# Designing a nanobody against a Pseudomonadota carrier domain-containing protein

Target sequence: MNENTVGTHTIDEIILIISEVLQLSDRVRQRMTAETQLLGAVPEFDSMAVVSVITALEEHYGFVIDDDEVEASTFETVGSLVDFVNGKLL

Starting nanobody (both chains are numbered sequentially): QVQLQESGGGLVQAGGSLRLSCAASGSISFSRLAGWYRQAPGKQRELVAHSLGRLFMIYADSVKGRFTISRDNAKNTVYLQMNSLKPEDTAVYYCNAYARPKGGGYETYWGQGTQVTVSS

Folding the sequences together gives this model.
């Protein structure tokens, strides 16, 4: 399996998951990039959104996220979340 | 059945301190998110603090530096240490948890609330 190919598709999947959890419009979803800020940047991305995203990631990828693996910096941007998920997939 | 029970509320002078406790009873295997909201008369319920695991705490701006959330997972209890209390902290404080009962999925639970009154 090509790790680079998995990483590229992962950002698109994570953007979709975030969009579904927060019920974002297609326009907002299509503007998201690795640099898009999350926690603390928009009102919808509150602490309940964090746990909903974690739950959705576990369900989508089939892994378990321990609470002590997660820091505030994990949810700083889309890119930081992608990096975390790529680490779990290896 | 899962229940959250708050305690530690009461009347306190401005500048004083209180420690709130919230104990979970029933068959809870783990609480992923636990915390506190408050509601003053005529106002909407607002977040005070959340704890996600042991590494990650979120506080309302109005309480940062004065309130500290902590957890004792062995006792299924979350605490709110409230220092330097102000009259505007007067509210009913509600414990909240996003937790998984044994044999179930994650659900949101609320306590009945405890009154905190800060006199000037």
């Amino acid at each position: 399996m090509n790790e680079n190919t998995v990483g590229t598709h992962t950002i698109d999947e994570i953007i979709l998951i975030i969009s579904e959890v927060l019920q974002l419009s297609d326009r907002v979803r299509q503007r998201m990039t690795a640099e898009t800020q999350l926690l603390g940047a928009v009102p919808e991305f509150d602490s309940m959104a964090v746990v909903s995203v974690i739950t959705a990631l576990e369900e989508h990828y089939g892994f378990v996220i321990d609470d002590d693996e997660v820091e505030a910096s994990t949810f700083e941007t889309v890119g930081s979340l992608v990096d975390f998920v790529n680490g779990k997939l290896l | 059945q899962v229940q959250l029970q708050e305690s530690g509320g009461g009347l306190v002078q401005a500048g004083g301190s209180l420690r709130l406790s919230c104990a979970a009873s029933g068959s809870i295997s783990f609480s992923r998110l636990a915390g506190w909201y408050r509601q003053a008369p005529g106002k909407q319920r607002e977040l005070v603090a959340h704890s996600l695991g042991r590494l990650f705490m979120i506080y309302a701006d109005s309480v940062k530096g004065r309130f500290t959330i902590s957890r004792d997972n062995a006792k299924n209890t979350v605490y709110l240490q409230m220092n330097s209390l102000k009259p505007e902290d007067t509210a009913v404080y509600y414990c909240n948890a996003y937790a998984r009962p044994k044999g179930g999925g994650y659900e949101t639970y609320w306590g009945q609330g405890t009154q905190v009154t800060v006199s000037s």

Every structure here, and every gain, loss or tie, is a computed estimate rather than a measurement.

## 1. Arg32Tyr and Ile58Asn

The starting nanobody has no reliably modelled position on the target, so its contacts are unknown. What happens with Arg32Tyr in CDR1 and Ile58Asn in CDR2?

The mutant underperforms in silico and is dropped. It cannot be placed reliably either, so no contacts explain the decline.

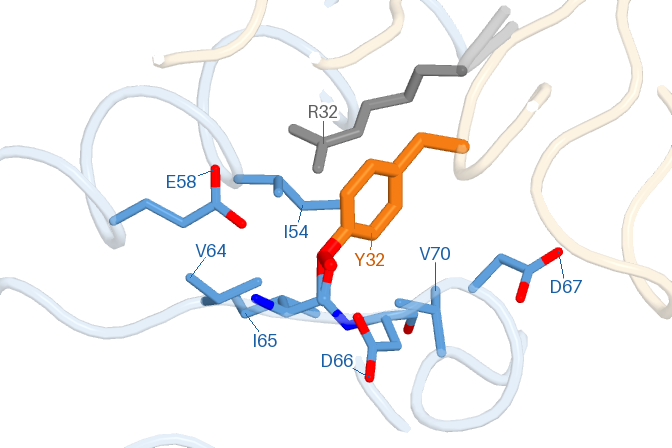
Arg32Tyr with target Ile54, Glu58 and Asp67; old side chains are gray, new ones orange and target residues blue. Dashes in these pictures mark polar contacts in a single prediction; a bond that most other predictions lack is treated as absent in the text.

## 2. Leu52Val

CDR2's Leu52 likewise has no known contacts. What does the shorter valine do?

Predicted affinity increases, making this the best design so far. The nanobody now has a modelled position, with Val52 grazing target Ser47, Val50 and Val51. A compact side chain may let the loop settle against this helix.

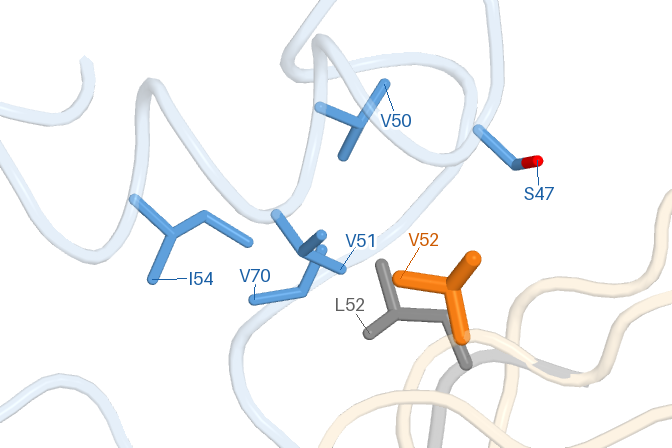
Leu52Val with target Ser47, Val50 and Val51.

## 3. Tyr98Val

In CDR3, Tyr98 rests against target Met48 and Val51. How does valine compare?

Predicted affinity holds about steady, and tyrosine stays. Val98 reaches only Met48, while binder Leu55 loses target Asp68. Those lost contacts seem to count for little in this design.

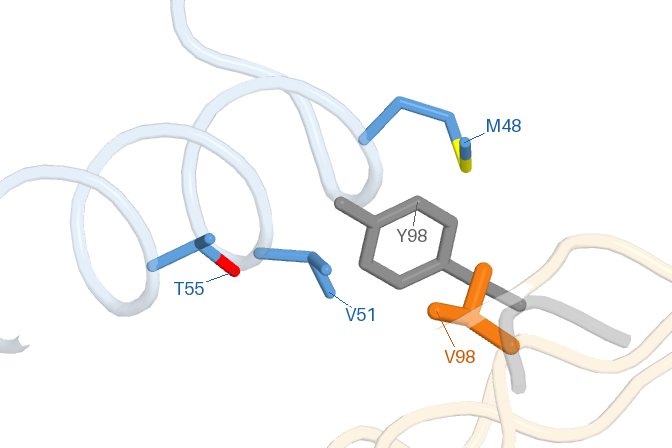
Tyr98Val with target Met48 and Val51.

## 4. Ser31Leu and Ile58Phe

CDR1's Ser31 brushes target Asp67, and CDR2's Ile58 leans on target Ser47. What follows from Ser31Leu with Ile58Phe?

Predicted affinity increases greatly, and both swaps carry forward. Leu31 makes no lasting contact, but Phe58 covers target Leu39, Asp46 and Ser47. Binder Phe30 gains target Asp66, and binder Arg54 forms salt bridges with target Asp67 and Asp68. The broad ring plausibly helps seat the nanobody, though neither swap is tested alone.

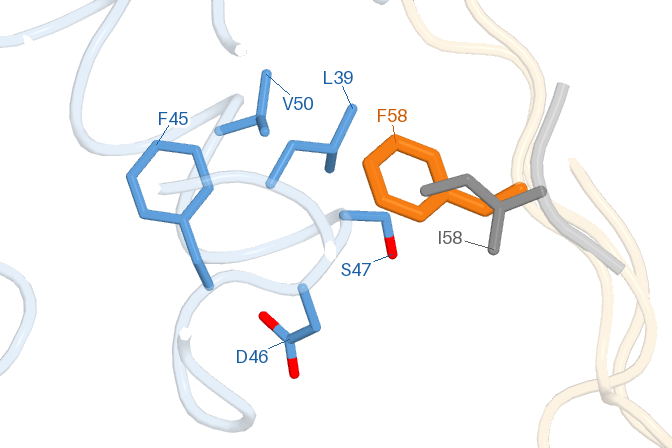
Ile58Phe with target Leu39, Asp46 and Ser47.

## 5. Phe30Ile and Arg32Ser

In CDR1, Phe30 lies against target Asp66 and Asp67. Arg32 lies along target Val51 and Ile54, forms a salt bridge with Glu58 and hydrogen-bonds to the Ile65 backbone. How do Phe30Ile and Arg32Ser fare?

The mutant underperforms heavily in silico, loses its reliable placement and is discarded. Serine has neither arginine's reach nor its charge, a likely cause, though Ile30 may contribute.

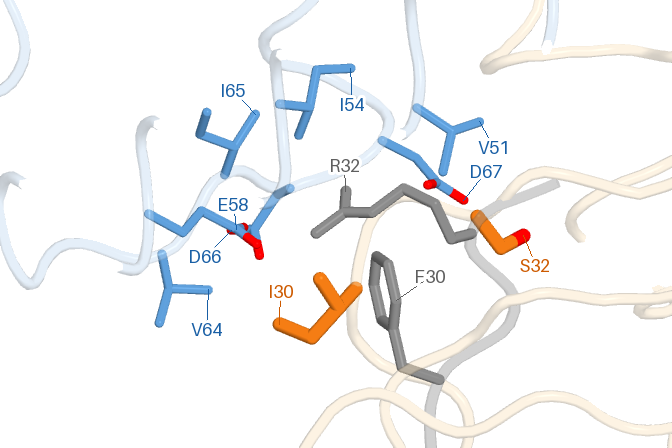
Arg32Ser and Phe30Ile with target Glu58, Ile65, Asp66 and Asp67.

## 6. Gly53Lys

CDR2's Gly53 just grazes target Asp67. What does lysine do beside this acidic residue?

Predicted affinity decreases sharply, so glycine stays. The complex can no longer be modelled with confidence. Despite the complementary charge, there may be no room for a long side chain, or the loop may need glycine's backbone freedom.

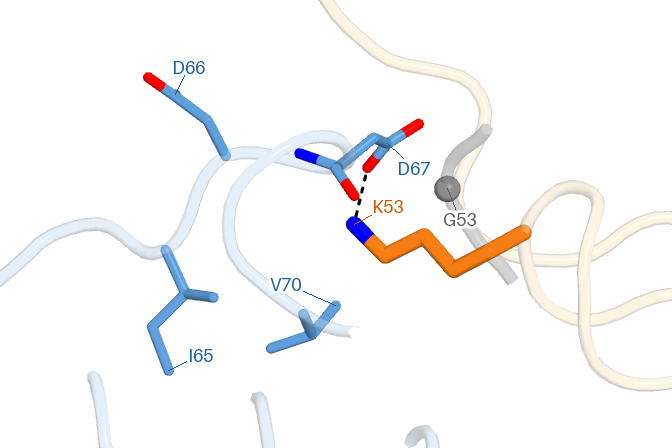
Gly53Lys with target Asp66, Asp67 and Val70.

## 7. Leu55Ile and Tyr98Leu

CDR2's Leu55 touches target Asp68, and CDR3's Tyr98 touches target Val51. What comes of Leu55Ile with Tyr98Leu?

This mutant underperforms the best design so far by a wide margin in silico and is set aside. With no dependable placement, contacts cannot show which swap is responsible. Isoleucine branches nearer the backbone than leucine and could disturb CDR2.

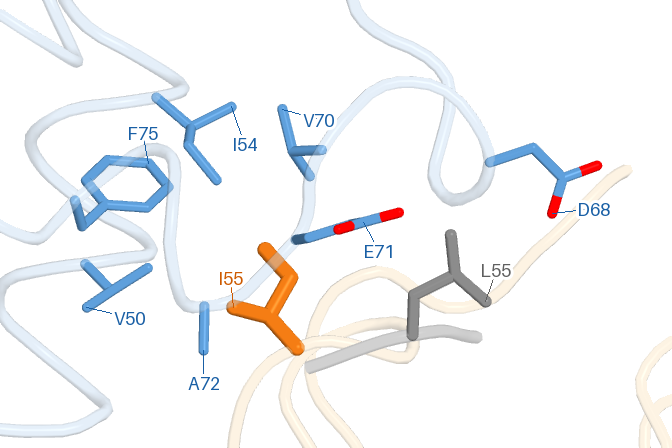
Leu55Ile with target Asp68, Val70 and Glu71.

## 8. Val52Leu and Tyr98Val

Binder Val52 and Tyr98 both meet target Val51. What if Val52Leu, a reversion, accompanies Tyr98Val?

A large decrease in predicted affinity rules the pair out. Leu52 shifts to target Val50 and Ile54, and Val98 to Met48. Binder Leu33, Arg54 and Phe58 lose packing against target Ser47, Asp67 and Asp46, respectively. The earlier single swaps point to leucine, whose extra length may displace the loop.

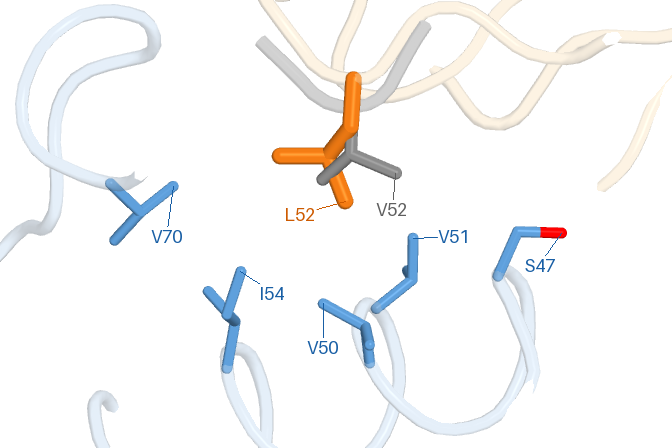
Val52Leu with target Val50, Val51 and Ile54.

## 9. Gly53Gln and Arg54Asp

Next to Gly53, which skims target Asp67, binder Arg54 holds Asp67 by packing and a backbone hydrogen bond, and forms salt bridges with Asp67 and Asp68. What do Gly53Gln and Arg54Asp do together?

Predicted affinity decreases steeply, and neither is kept. Gln53 reaches target Ile54 and hydrogen-bonds to the Asp66 backbone, but Asp54 only brushes Asp67, and neighboring contacts rearrange. Lost salt bridges and repulsion between acids probably hurt, as may replacing glycine.

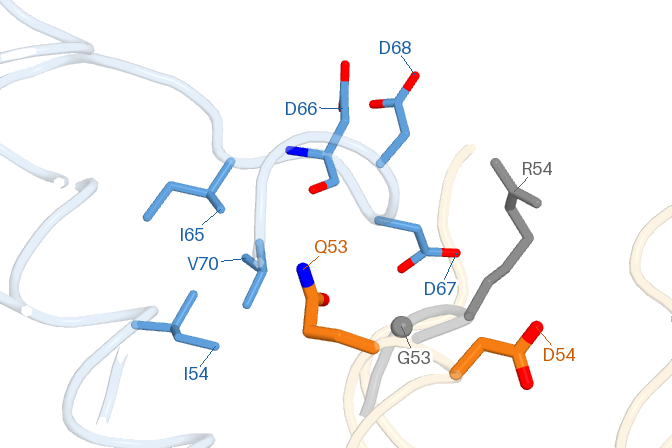
Gly53Gln and Arg54Asp with target Asp66, Asp67 and Asp68.

## 10. Val52Phe

Binder Val52 sits against target Val51. How does an aromatic ring fare here?

It underperforms valine in silico and is dropped. Phe52 spreads over target Val50, Val51, Ile54, Asp67 and Val70. However, binder Arg32 trades target Val51 and Ile54 for Asp67, and binder Phe30 loses target Asp66. The ring seems to gain its contacts by pushing CDR1 aside.

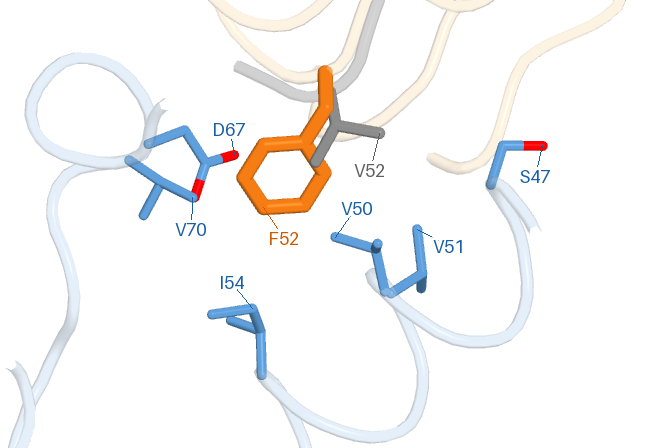
Val52Phe with target Val50, Val51, Ile54 and Val70.

## 11. Arg32Ala

Binder Arg32 spans target Val51, Ile54, Glu58 and the Ile65 backbone. What happens when it alone is trimmed to alanine?

Predicted affinity decreases greatly, so arginine remains. The mutant has no trustworthy placement. This isolates Arg32 and suggests that its combination of nonpolar stem and charged tip anchors the interface.

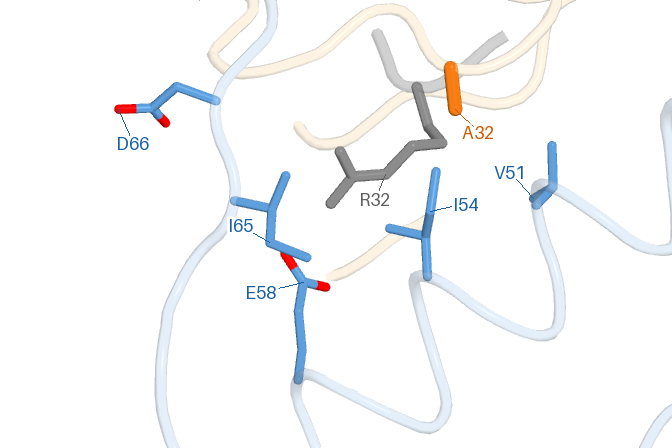
Arg32Ala with target Val51, Ile54, Glu58 and Ile65.

## 12. Phe56Leu and Arg100Lys

CDR2's Phe56 contacts target Leu39, Val50, Glu71, Ala72 and Phe75, while CDR3's Arg100 has no persistent partner. What is the effect of Phe56Leu with Arg100Lys?

The mutant outperforms in silico and becomes the best design so far. Leu56 gives up target Leu39 and Phe75 but adds Val70, and binder Val52 gains target Ser47. Lys100 also lacks a lasting contact. A smaller residue at 56 may let CDR2 sit closer, although the swaps are not separated.

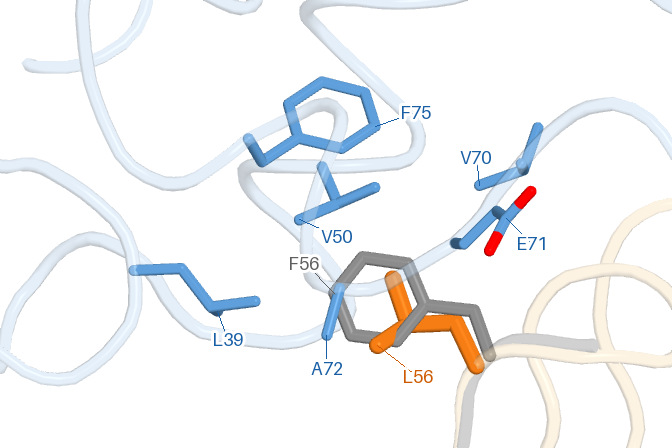
Phe56Leu with target Val50, Val70, Glu71 and Ala72.

## 13. Phe30Met and Leu55Arg

Binder Phe30 rests on target Asp66 and Asp67, and binder Leu55 on target Asp68 and Glu71. How do Phe30Met and Leu55Arg compare?

Predicted affinity is essentially unchanged, and the swaps are not adopted. Met30 only skims target Val64 through Asp67. Arg55 keeps Glu71 and hydrogen-bonds to the Asp68 backbone, without forming a salt bridge. Both swaps may be tolerated, or their effects may cancel.

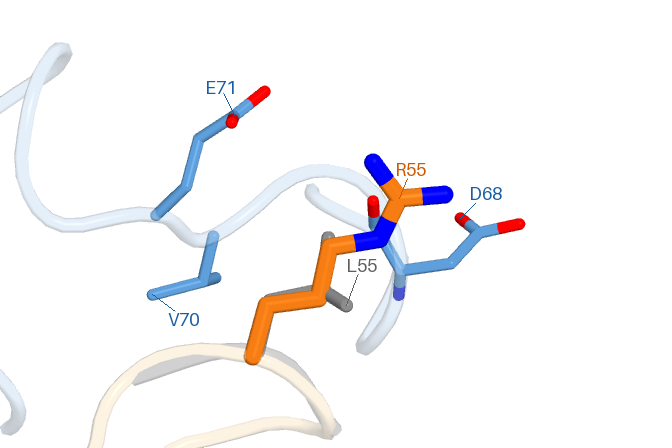
Leu55Arg with target Asp68 and Glu71.

## 14. Arg32Ile and Tyr98Phe

Binder Arg32 still bonds to target Glu58 and Ile65 and lies across Ile54 and Val51, the last shared with binder Tyr98. What results from Arg32Ile with Tyr98Phe?

Predicted affinity decreases, and the pair is dropped. Both new residues preserve the nonpolar contacts, but arginine's salt bridge and hydrogen bond vanish, probably the main cost. Binder Tyr106 picks up target Thr55 and Glu58, while binder Leu56 loses target Glu71 and framework Arg71 loses its salt bridge to target Asp67.

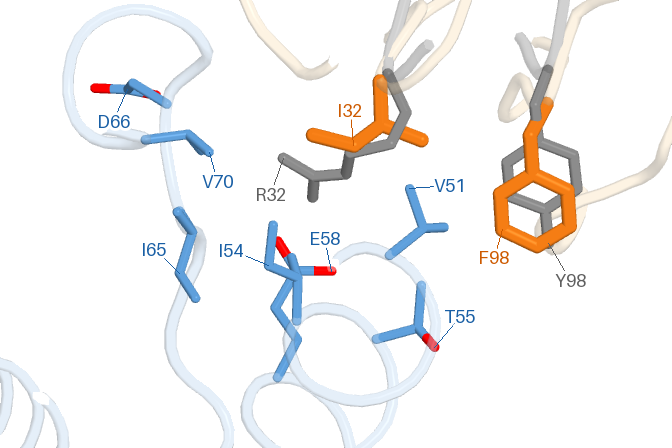
Arg32Ile and Tyr98Phe with target Val51, Ile54 and Glu58.

## 15. Val52Gln

Binder Val52 now touches target Ser47 and Val51. What does polar glutamine do there?

The mutant underperforms severely in silico, so valine is retained. Gln52 moves to target Ile54. Binder Phe58 gains target Val50, but binder Arg54 loses its packing and salt bridge with target Asp67, and Phe30 loses target Asp66. As with leucine and phenylalanine, size seems the problem, perhaps compounded by polarity.

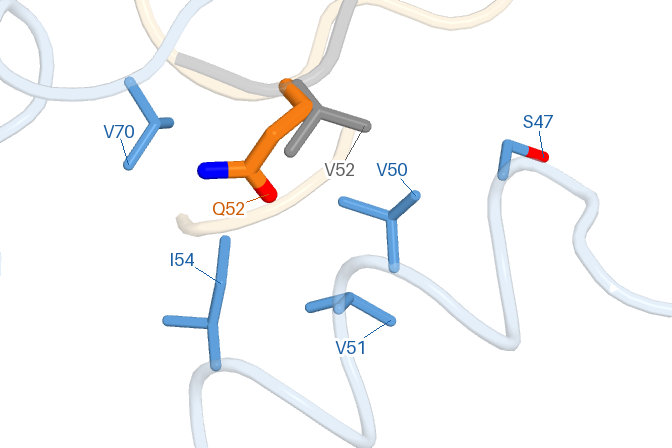
Val52Gln with target Ser47, Val51 and Ile54.

## 16. Tyr98Phe

Binder Tyr98 leans on target Val51. What does removing only its hydroxyl do?

The two designs perform about equally in silico, and tyrosine stays. Phe98 keeps the Val51 contact, so the hydroxyl appears dispensable. This also points to Arg32Ile as the cause of mutant 14's decline.

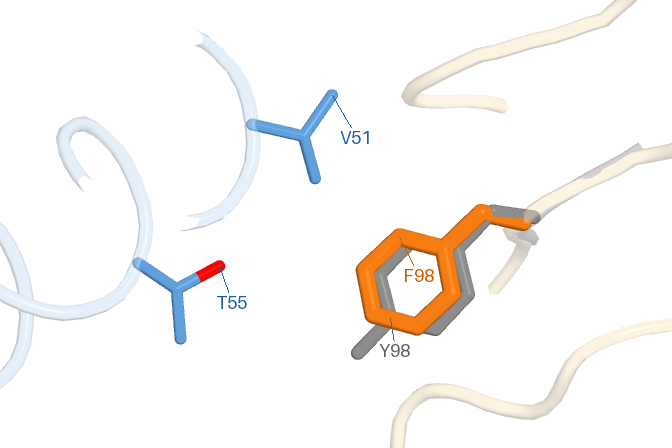
Tyr98Phe with target Val51 and Thr55.

## The final design

Mutant 12 is the best overall, carrying Ser31Leu, Leu52Val, Phe56Leu, Ile58Phe and Arg100Lys. It far outperforms the start in silico, and its interface is predicted with confidence.

Final sequence: QVQLQESGGGLVQAGGSLRLSCAASGSISFLRLAGWYRQAPGKQRELVAHSVGRLLMFYADSVKGRFTISRDNAKNTVYLQMNSLKPEDTAVYYCNAYAKPKGGGYETYWGQGTQVTVSS

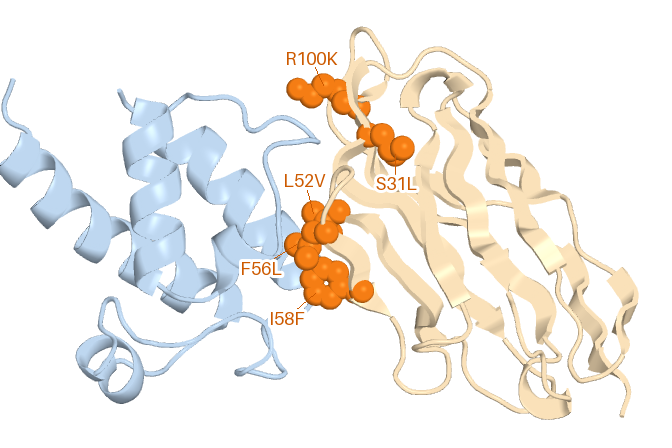
The final complex, with the target pale blue, the binder pale orange and side chains that differ from the start as orange spheres.

## What this target wants

The predictions favor a binder that covers the nonpolar helix face around target Val50, Val51 and Ile54 and brings positive charge to the nearby acids. Arginine suits binder position 32, reaching across that face to target Glu58. Binder Arg54 pairs with target Asp67 and Asp68, supported at Asp67 by framework Arg71 and Asn73. Binder His50 hydrogen-bonds to target Ser47, though it and those framework residues are never varied.

For packing, the predictions favor compact valine at binder position 52 and, from paired swaps, leucine at 56 and phenylalanine at 58. Position 98 accepts either tyrosine or phenylalanine against target Val51.

They disfavor removing Arg32, enlarging Val52, replacing Gly53 with a long side chain and, probably, placing an acid at binder position 54. Extra contacts at one residue are a poor trade when they appear to dislodge its neighbors.